Designing a helical minibinder against a prophage protein

A tryptophan at the very end of the target chain marks one edge of the binding site on this prophage protein. The rest of the site combines aromatic side chains, mostly on β-strands, with several acidic residues. The starting design is an 88-residue minibinder that lays its first two helices across this surface. All structures and outcomes here are computed predictions, plausible but untested by experiment.

Target sequence: MIRGISFEIPNKHGRLLGEILKPFETDEYNWLVGGEEAYFIVDGQFEEALFAGAGEIWDGITLKKLLEDNEYYIIFQDLKAFPQGKDIVEVKTYEEFLNSDCQLVLLVVDSCFVSIYCKNNKLIEDLFKNAQHRGYDHIRYITDANDTRTGLSVW

Starting binder sequence: LSYKEKMEQWLQIRKNVVQALKDAGDYKAARNYLEGHIEAVQLLIPYWKKKIEKDPKNKKLNEERLRIVQNLERELKKLYRETFGEDF

Backbone model:
């Protein structure tokens, strides 16, 4: 069973979250934010934090605009997508992910290591192809057999 | 997790990645990885200095965070010296 994908992104500032999520309909979901060690970049310097704190809920239109229209640097970031009209709940493990309405979990660890869990196999394939197109490194599927992660959190 | 615990966890991740790259013999990758992360921490230092000025009601908290980041920079530069035999 394929759970998602993982890959490595460059350790640099940019619009990488927007690029990673390009195949996903980000604007159609509500998002639970965690991890929040990410900073706006203005003139090569860190400005305000990208998000105010863990547990924030963002509508997808606003989040998509944030991630596509700004420059930022990501250190640790956790984004979890829930369909409109569904309860937003903590998702701490893969089992909780499966038992919730959450459709996608994006984790960035240490600026470089990306994991995406997703319930839709076609979307997993699209995300994989997008990562290939962008030239990200070490792109692989996460499966029931190879997944060693104990929690769906960047901390 | 407190800010201190997060930065300690982050430091440990970097030590583990550097060790794995050294074990694979890939010192070029280890250098590129560690240089990028030291540069990122160097950007956090002026961020916290500005935060201390902009948010005076949390001055003590923000001063503690600056000290944690300054220590993190020192630890990463120490790791750089230990790994490559030269100063960053």
């Amino acid at each position: 069973m394929i759970r998602g994908i993982s890959f490595e992104i460059p350790n640099k500032h940019g619009r990488l979250l927007g690029e990673i999520l390009k195949p996903f309909e980000t604007d159609e979901y509500n998002w639970l934010v965690g991890g929040e060690e990410a900073y706006f970049i203005v003139d090569g310097q860190f400005e305000e934090a990208l998000f105010a704190g863990a547990g924030e809920i963002w509508d997808g239109i606003t989040l998509k605009k944030l991630l596509e229209d700004n420059e930022y640097y990501i250190i640790f970031q956790d984004l979890k997508a829930f369909p409109q009209g569904k309860d937003i709940v903590e998702v701490k493990t893969y089992e909780e992910f499966l038992n919730s309405d959450c459709q996608l979990v994006l984790l960035v660890v240490d600026s470089c290591f990306v994991s995406i869990y997703c319930k839709n196999n076609k979307l997993i394939e699209d995300l994989f192809k997008n990562a290939q197109h962008r030239g990200y490194d070490h792109i692989r599927y996460i499966t029931d057999a190879n997944d060693t992660r104990t929690g769906l959190s960047v901390w | 997790l407190s800010y201190k615990e997060k930065m300690e966890q982050w430091l440990q991740i970097r030590k583990n990645v550097v060790q794995a790259l050294k074990d694979a013999g890939d010192y070029k990758a280890a250098r590129n990885y560690l240089e990028g992360h030291i540069e990122a921490v160097q950007l956090l230092i002026p961020y916290w200095k500005k935060k201390i000025e902009k948010d005076p009601k949390n001055k003590k908290l923000n001063e503690e965070r600056l000290r944690i980041v300054q220590n993190l920079e020192r630890e990463l530069k120490k790791l750089y010296r230990e790994t490559f035999g030269e100063d960053f």

Each variant changes the binder and is compared with the working design, meaning the best one up to that point.

Variant 1. Y3F removes the hydroxyl from Tyr3, a helix 1 residue that only grazes target Glu37. By the model, this variant is less likely to bind, so Tyr3 stays. Phe3 makes the same marginal contact, and the interface offers no clear explanation for the drop.

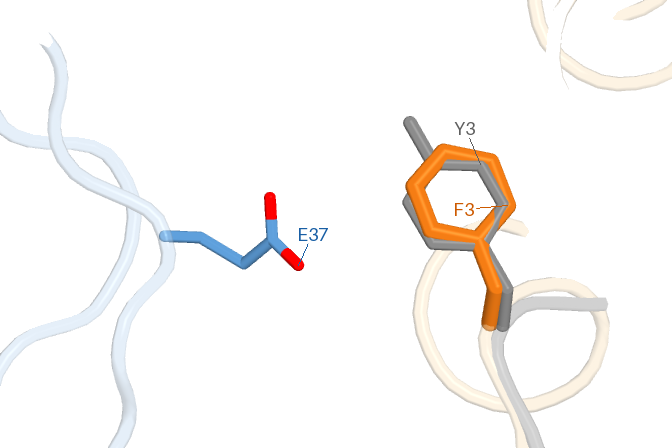
Y3F beside target Glu37, with the old side chain in gray, the new one in orange and target residues in blue. Each close-up shows one of several predicted models, with close polar atoms joined by dashes; the text counts only contacts that most of the models share.

Variant 2. A20Q lengthens Ala20, a helix 1 residue with no consistent target contact. The predicted likelihood of binding is essentially unchanged, and Ala20 is retained. Gln20 does not engage the target either, which probably explains the indifference.

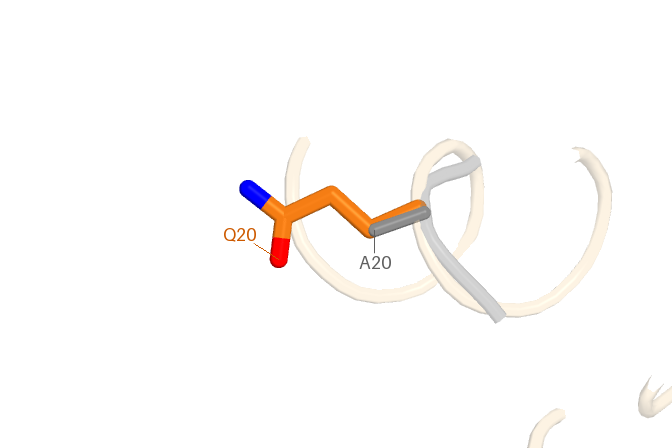
A20Q, with no target residue near enough to be drawn.

Variant 3. Q9Y+Y33H alters both interface helices. Gln9 in helix 1 rests against target Trp155, while Tyr33 in helix 2 lies against target Asp110 and hydrogen bonds to it. The model finds the pair more likely to bind, and it becomes the working design. Tyr9 touches target Phe76 as well as Trp155, and His33 trades Asp110 for target Cys112. Salt bridges also appear from binder Lys6 to target Glu37 and from binder Arg14 to Asp110, while binder Tyr47 loses contact with target Glu48. A ring at position 9 plausibly suits its aromatic neighbors better than an amide, but neither substitution is tested alone.

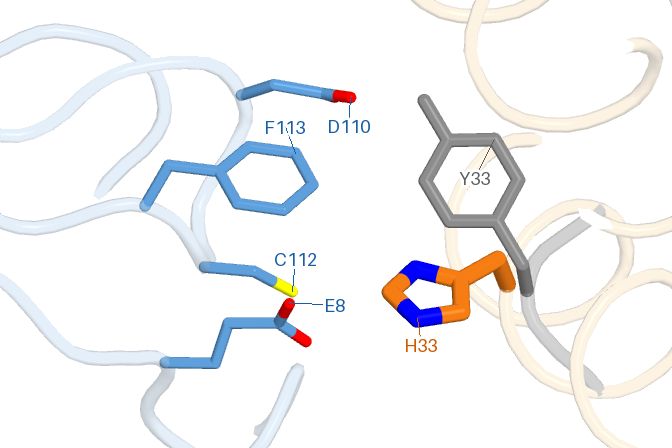
Y33H among target Glu8, Asp110, Cys112 and Phe113.

Variant 4. H37Y+L43I+Y47Q changes helix 2. His37 now sits loosely beside target Asn11 and Asp110, Leu43 leans on target Phe46, and Tyr47 covers target Tyr39, Phe46 and Glu47. Binding becomes far less likely in the model, and the variant is dropped. No reliable placement on the target emerges, so there are no new contacts to read. Losing the ring at position 47 may weaken the aromatic packing, though the other substitutions could be equally responsible.

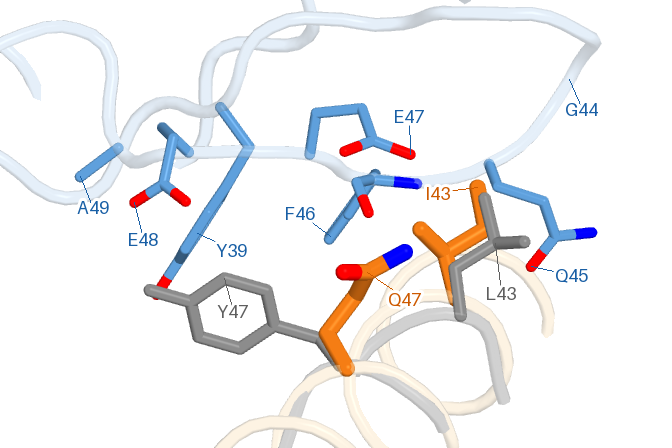
Y47Q and L43I drawn on the working design's pose, near target Tyr39, Phe46 and Glu47.

Variant 5. R14I replaces Arg14 in helix 1, which forms a salt bridge with target Asp110. This variant is more likely to bind, by the model, and is carried forward. Ile14 only brushes Asp110, but binder His33 now hydrogen bonds to that aspartate and, through its backbone, to target Asn11. Binder His37 gains a hydrogen bond to target Tyr73. The salt bridges from binder Lys6 to target Glu37 and from binder Lys50 to target Glu47 disappear. One reading is that the long arginine keeps helix 2 from settling around Asp110, so its salt bridge costs more than it provides.

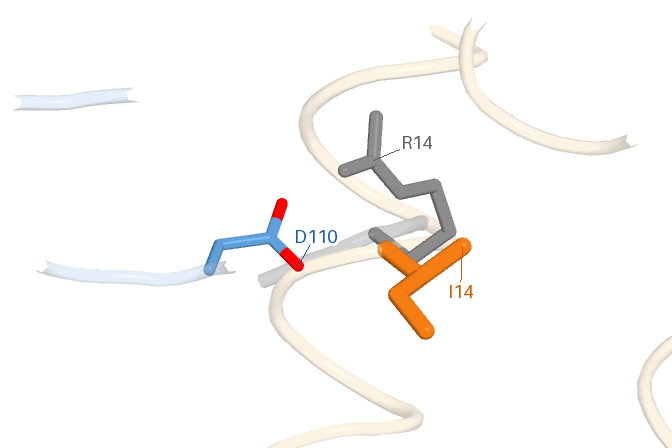
R14I beside target Asp110.

Variant 6. Y47F+K54R makes conservative changes in helix 2. Tyr47 lies against target Tyr39, Phe46, Glu47 and Glu48, whereas Lys54 has no lasting contact at this stage. The model rates binding about as likely as before, and the working design stands. Phe47 keeps the same partners, suggesting that the ring matters more than the hydroxyl. Arg54 forms a salt bridge with Glu47, with no evident net benefit.

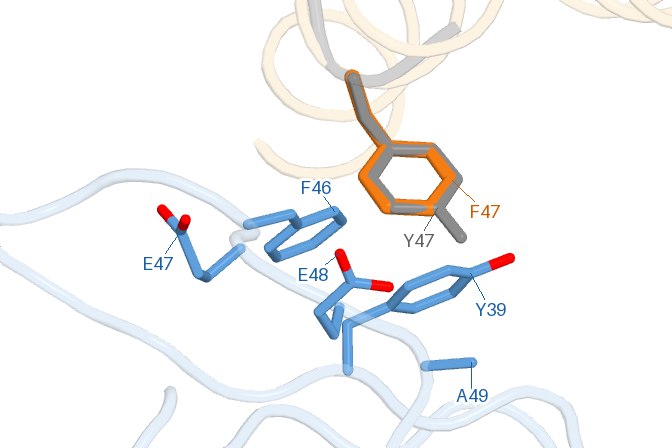
Y47F with target Tyr39, Phe46, Glu47, Glu48 and Ala49.

Variant 7. M7K+I14N+H37R introduces polar side chains on both helices. Met7 lightly touches target Glu37, and Ile14 does the same to target Asp110. His37 lies against Asp110 and hydrogen bonds to it and to target Tyr73. Together the substitutions make binding more likely in the model, and all are adopted. Lys7 forms a salt bridge with Glu37, while Asn14 stays at the fringe of Asp110. Arg37 rests on target Asn11 and engages Asp110 through both a salt bridge and a hydrogen bond to the aspartate's backbone. Binder Tyr9 gains a hydrogen bond to the backbone of target Val154. Meanwhile, binder His33 lets go of Asn11 and target Cys112, and binder Leu43 leaves target Gln45. Well-placed positive charges facing these acids are a likely reason for the gain, although the individual contributions cannot be separated.

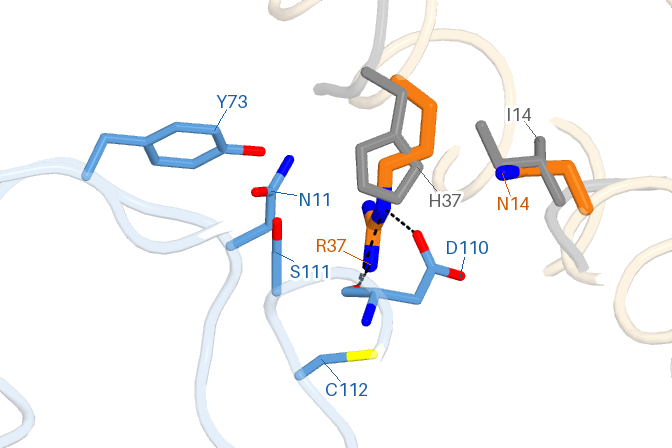
H37R and I14N near target Asn11, Tyr73, Asp110, Ser111 and Cys112.

Variant 8. H33N+R37I+L43W is confined to helix 2. His33 hydrogen bonds to target Asp110 and touches target Phe113, Arg37 engages Asp110 and target Asn11, and Leu43 meets target Phe46. The result is predicted to be less likely to bind and is not kept. Asn33 only skims Asn11, and Ile37 makes faint contact with Asn11, Asp110 and target Ser111. Trp43 still meets Phe46. Binder Asn14 picks up a hydrogen bond to Asp110, which apparently cannot make up for the polar bonds lost from helix 2.

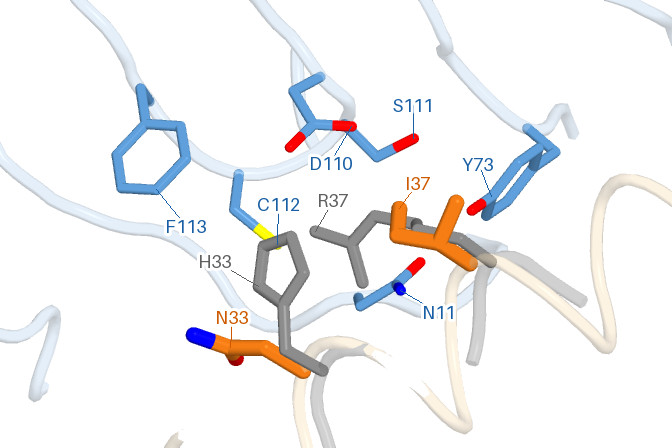
R37I and H33N near target Asn11, Asp110, Ser111 and Phe113.

Variant 9. H33Y+L61E restores the original tyrosine in place of His33, which contacts target Asp110 and Phe113, and changes Leu61 in helix 3, which has no regular target partner. By the model, binding is neither more nor less likely to any clear degree, so the working design is unchanged. Tyr33 lies against Asp110 and preserves the hydrogen bond, while Glu61 stays out of the interface. Binder Asn14 also bonds to Asp110, and binder Arg37 shifts its packing from target Asn11 to Asp110. Either polar ring seems adequate at position 33 in this setting.

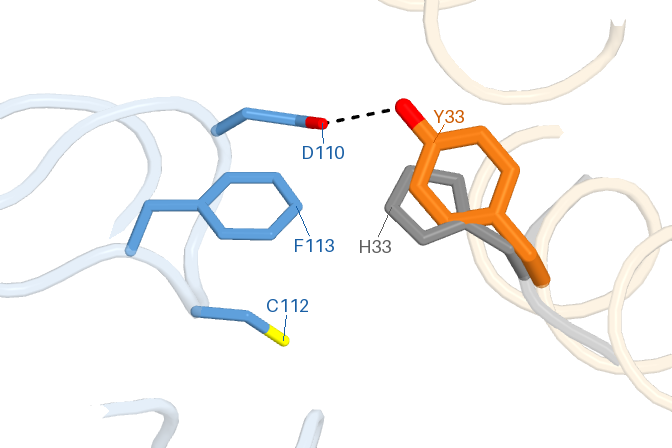
H33Y with target Asp110, Cys112 and Phe113.

Variant 10. I13V+L43V+L44M reshapes the hydrophobic contacts. Ile13 in helix 1 touches target Phe76 and Asp110. In helix 2, Leu43 and Leu44 both meet target Phe46, and Leu44 also meets target Tyr39. The model makes this variant far less likely to bind, and it is set aside. Val13 retains Asp110 but falls short of Phe76. Val43 keeps Phe46, as does Met44, which exchanges Tyr39 for target Ile75. Thinner coverage of the target's aromatic rings probably contributes to the loss.

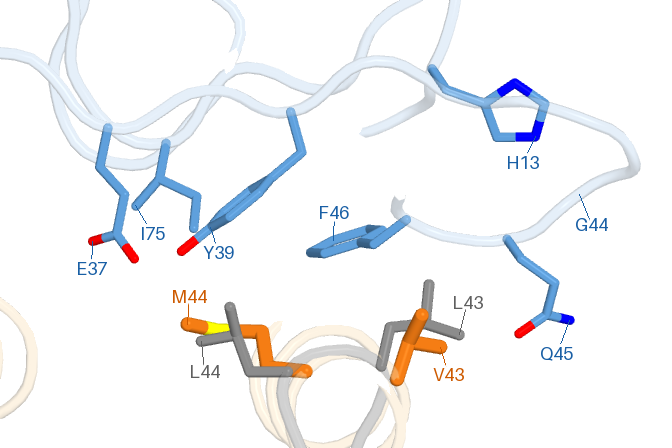
L44M and L43V near target Tyr39, Phe46 and Ile75.

Variant 11. L43I+Y47W changes residues a turn apart in helix 2, where Leu43 contacts target Phe46 and Tyr47 contacts target Tyr39, Phe46 and Glu47. Predicted binding is much less likely, and neither substitution is kept. Ile43 still touches Phe46. Trp47 keeps both aromatic partners but meets Glu47 through a hydrogen bond to its backbone instead of packing. Such small contact changes do not explain so large a drop. The bulky indole may fit poorly, or the β-branched isoleucine may suit the helix less well.

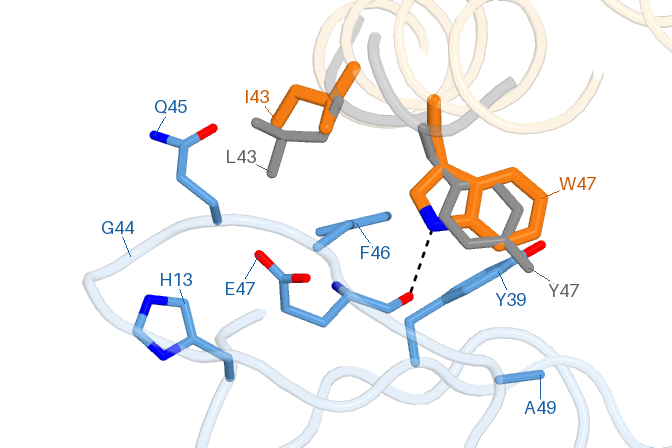
Y47W and L43I near target Tyr39, Phe46 and Glu47.

Variant 12. K6L+I13Y+K50Y replaces Lys6, which lies along target Trp155; Ile13, which touches target Phe76 and Asp110; and Lys50 in helix 2, which again forms a salt bridge with target Glu47. This combination is far less likely to bind, according to the model, and is discarded. Its position on the target is too uncertain to assign contacts. Tyrosine may crowd the space around position 13, and Tyr50 cannot form a salt bridge, but the cause remains unresolved.

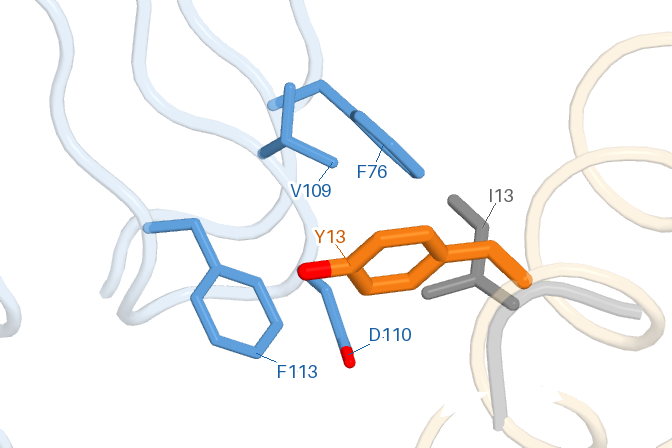
I13Y drawn on the working design's pose, with target Phe76, Val109, Asp110 and Phe113.

Variant 13. Y9H puts a smaller ring in place of Tyr9, which sits against target Phe76 and Trp155 and hydrogen bonds to the backbone of target Val154. The modelled likelihood of binding hardly moves, and Tyr9 remains. His9 reproduces all these contacts, suggesting that either ring can supply a flat face and a hydrogen bond here.

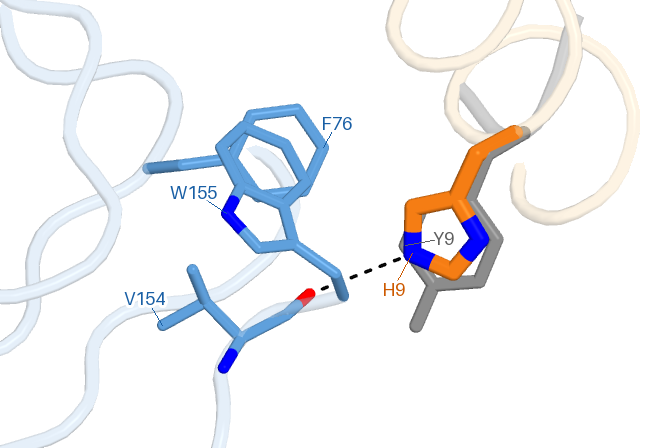
Y9H with target Phe76, Val154 and Trp155.

Variant 14. K6I+R37Y removes the charges of Lys6, beside target Trp155, and Arg37, which contacts target Asn11 and bonds to Asp110. In the model the pair is less likely to bind, so both original residues stay. Ile6 keeps Trp155 and adds target Phe76, but Tyr37 has only a glancing contact with Asn11. Losing the bonds to Asp110 probably outweighs any benefit from the added packing.

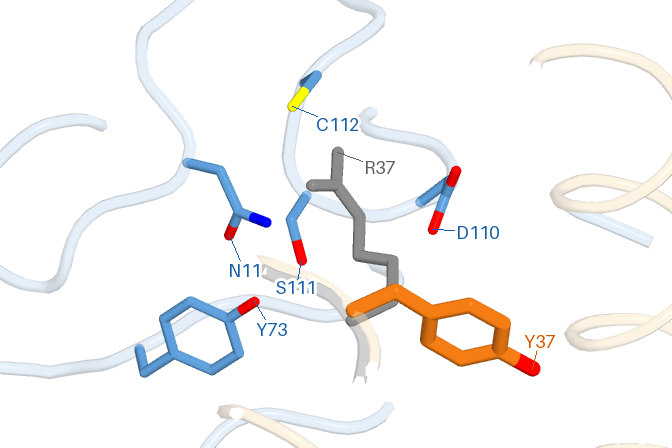
R37Y near target Asn11, Tyr73, Asp110, Ser111 and Cys112.

Variant 15. K6V+R37N+L44V shortens Lys6 beside target Trp155, Arg37 at target Asn11 and Asp110, and Leu44 against target Tyr39 and Phe46. Binding is less likely by the model, and the variant is not adopted. Val6 reaches target Phe76 as well as Trp155, and Val44 keeps both of the leucine's partners. Asn37 hydrogen bonds to Asn11 and Asp110. Binder His33 and Tyr47 regain contact with target Cys112 and Glu48, respectively. Since so much survives, the missing salt bridge at position 37 is a plausible cause, though the valines may contribute.

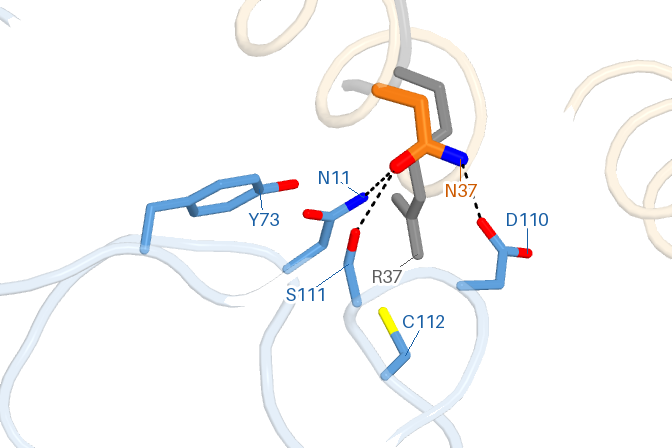
R37N near target Asn11, Tyr73, Asp110, Ser111 and Cys112.

Variant 16. K7R+N14Y+L44Y enlarges Lys7, which pairs with target Glu37; Asn14, at the edge of target Asp110; and Leu44, which rests on target Tyr39 and Phe46. The model judges this variant far less likely to bind, and the working design is retained. No dependable bound arrangement is found. Arg7 preserves the charge, so crowding by one or both tyrosines is a reasonable but unconfirmed explanation.

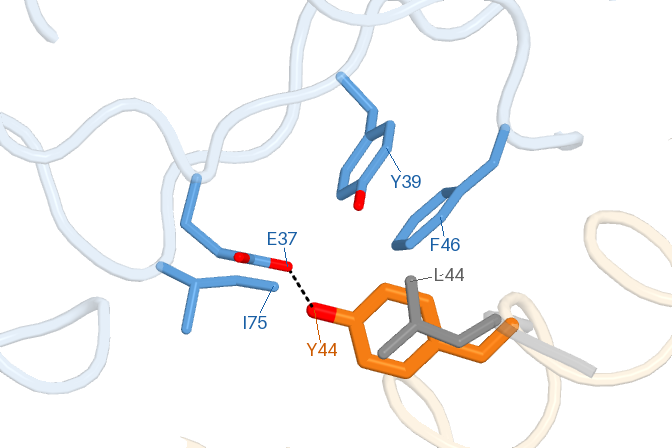
L44Y drawn on the working design's pose, with target Glu37, Tyr39, Phe46 and Ile75.

The best design overall is variant 7, which differs from the start by M7K+Q9Y+R14N+Y33H+H37R. By the model, it is far more likely to bind than the starting design, and its interface is predicted with confidence.

Final binder sequence: LSYKEKKEYWLQINKNVVQALKDAGDYKAARNHLEGRIEAVQLLIPYWKKKIEKDPKNKKLNEERLRIVQNLERELKKLYRETFGEDF

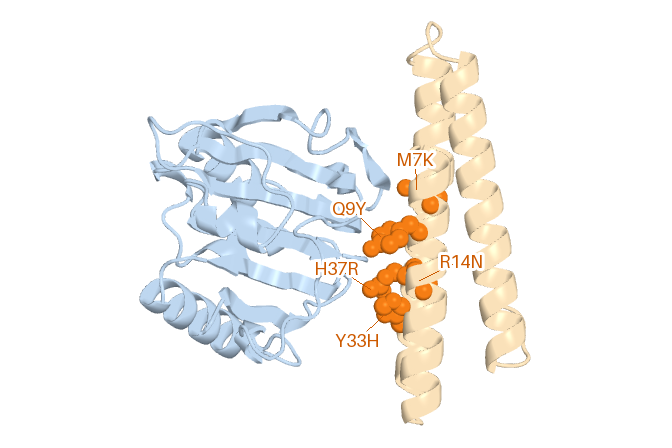
The final complex, with the target in pale blue, the binder in pale orange and side chains that differ from the start as orange spheres.

The predictions favor a binder that surrounds target Asp110 with polar partners and covers the aromatic patches on either side. Around Asp110, they favor arginine at binder position 37 and histidine or tyrosine at 33, alongside Trp10, which hydrogen bonds to the aspartate and lies against target Ile75 and Phe76. Every variant that replaces Arg37 fares worse, although each carries other changes. Position 14 does better without arginine, so the placement of a charge seems to matter as much as its sign. Lys7 and Lys50 supply salt bridges to target Glu37 and Glu47.

At target Phe76 and Trp155, the predictions favor tyrosine or histidine at binder position 9, flanked by Lys6 and Ile13. At target Tyr39 and Phe46, they favor leucines at 43 and 44 and tyrosine or phenylalanine at 47. Binder Leu1, Val17 and Ala40 also contact the target, and like Trp10 they are never varied. Changes at 20 and 61, away from the interface, bring no apparent gain. The model argues for keeping Tyr3 and against resizing or rebranching the side chains at 13, 43 and 44, or putting tryptophan or glutamine at 47, though the evidence for those interface positions comes only from combined substitutions.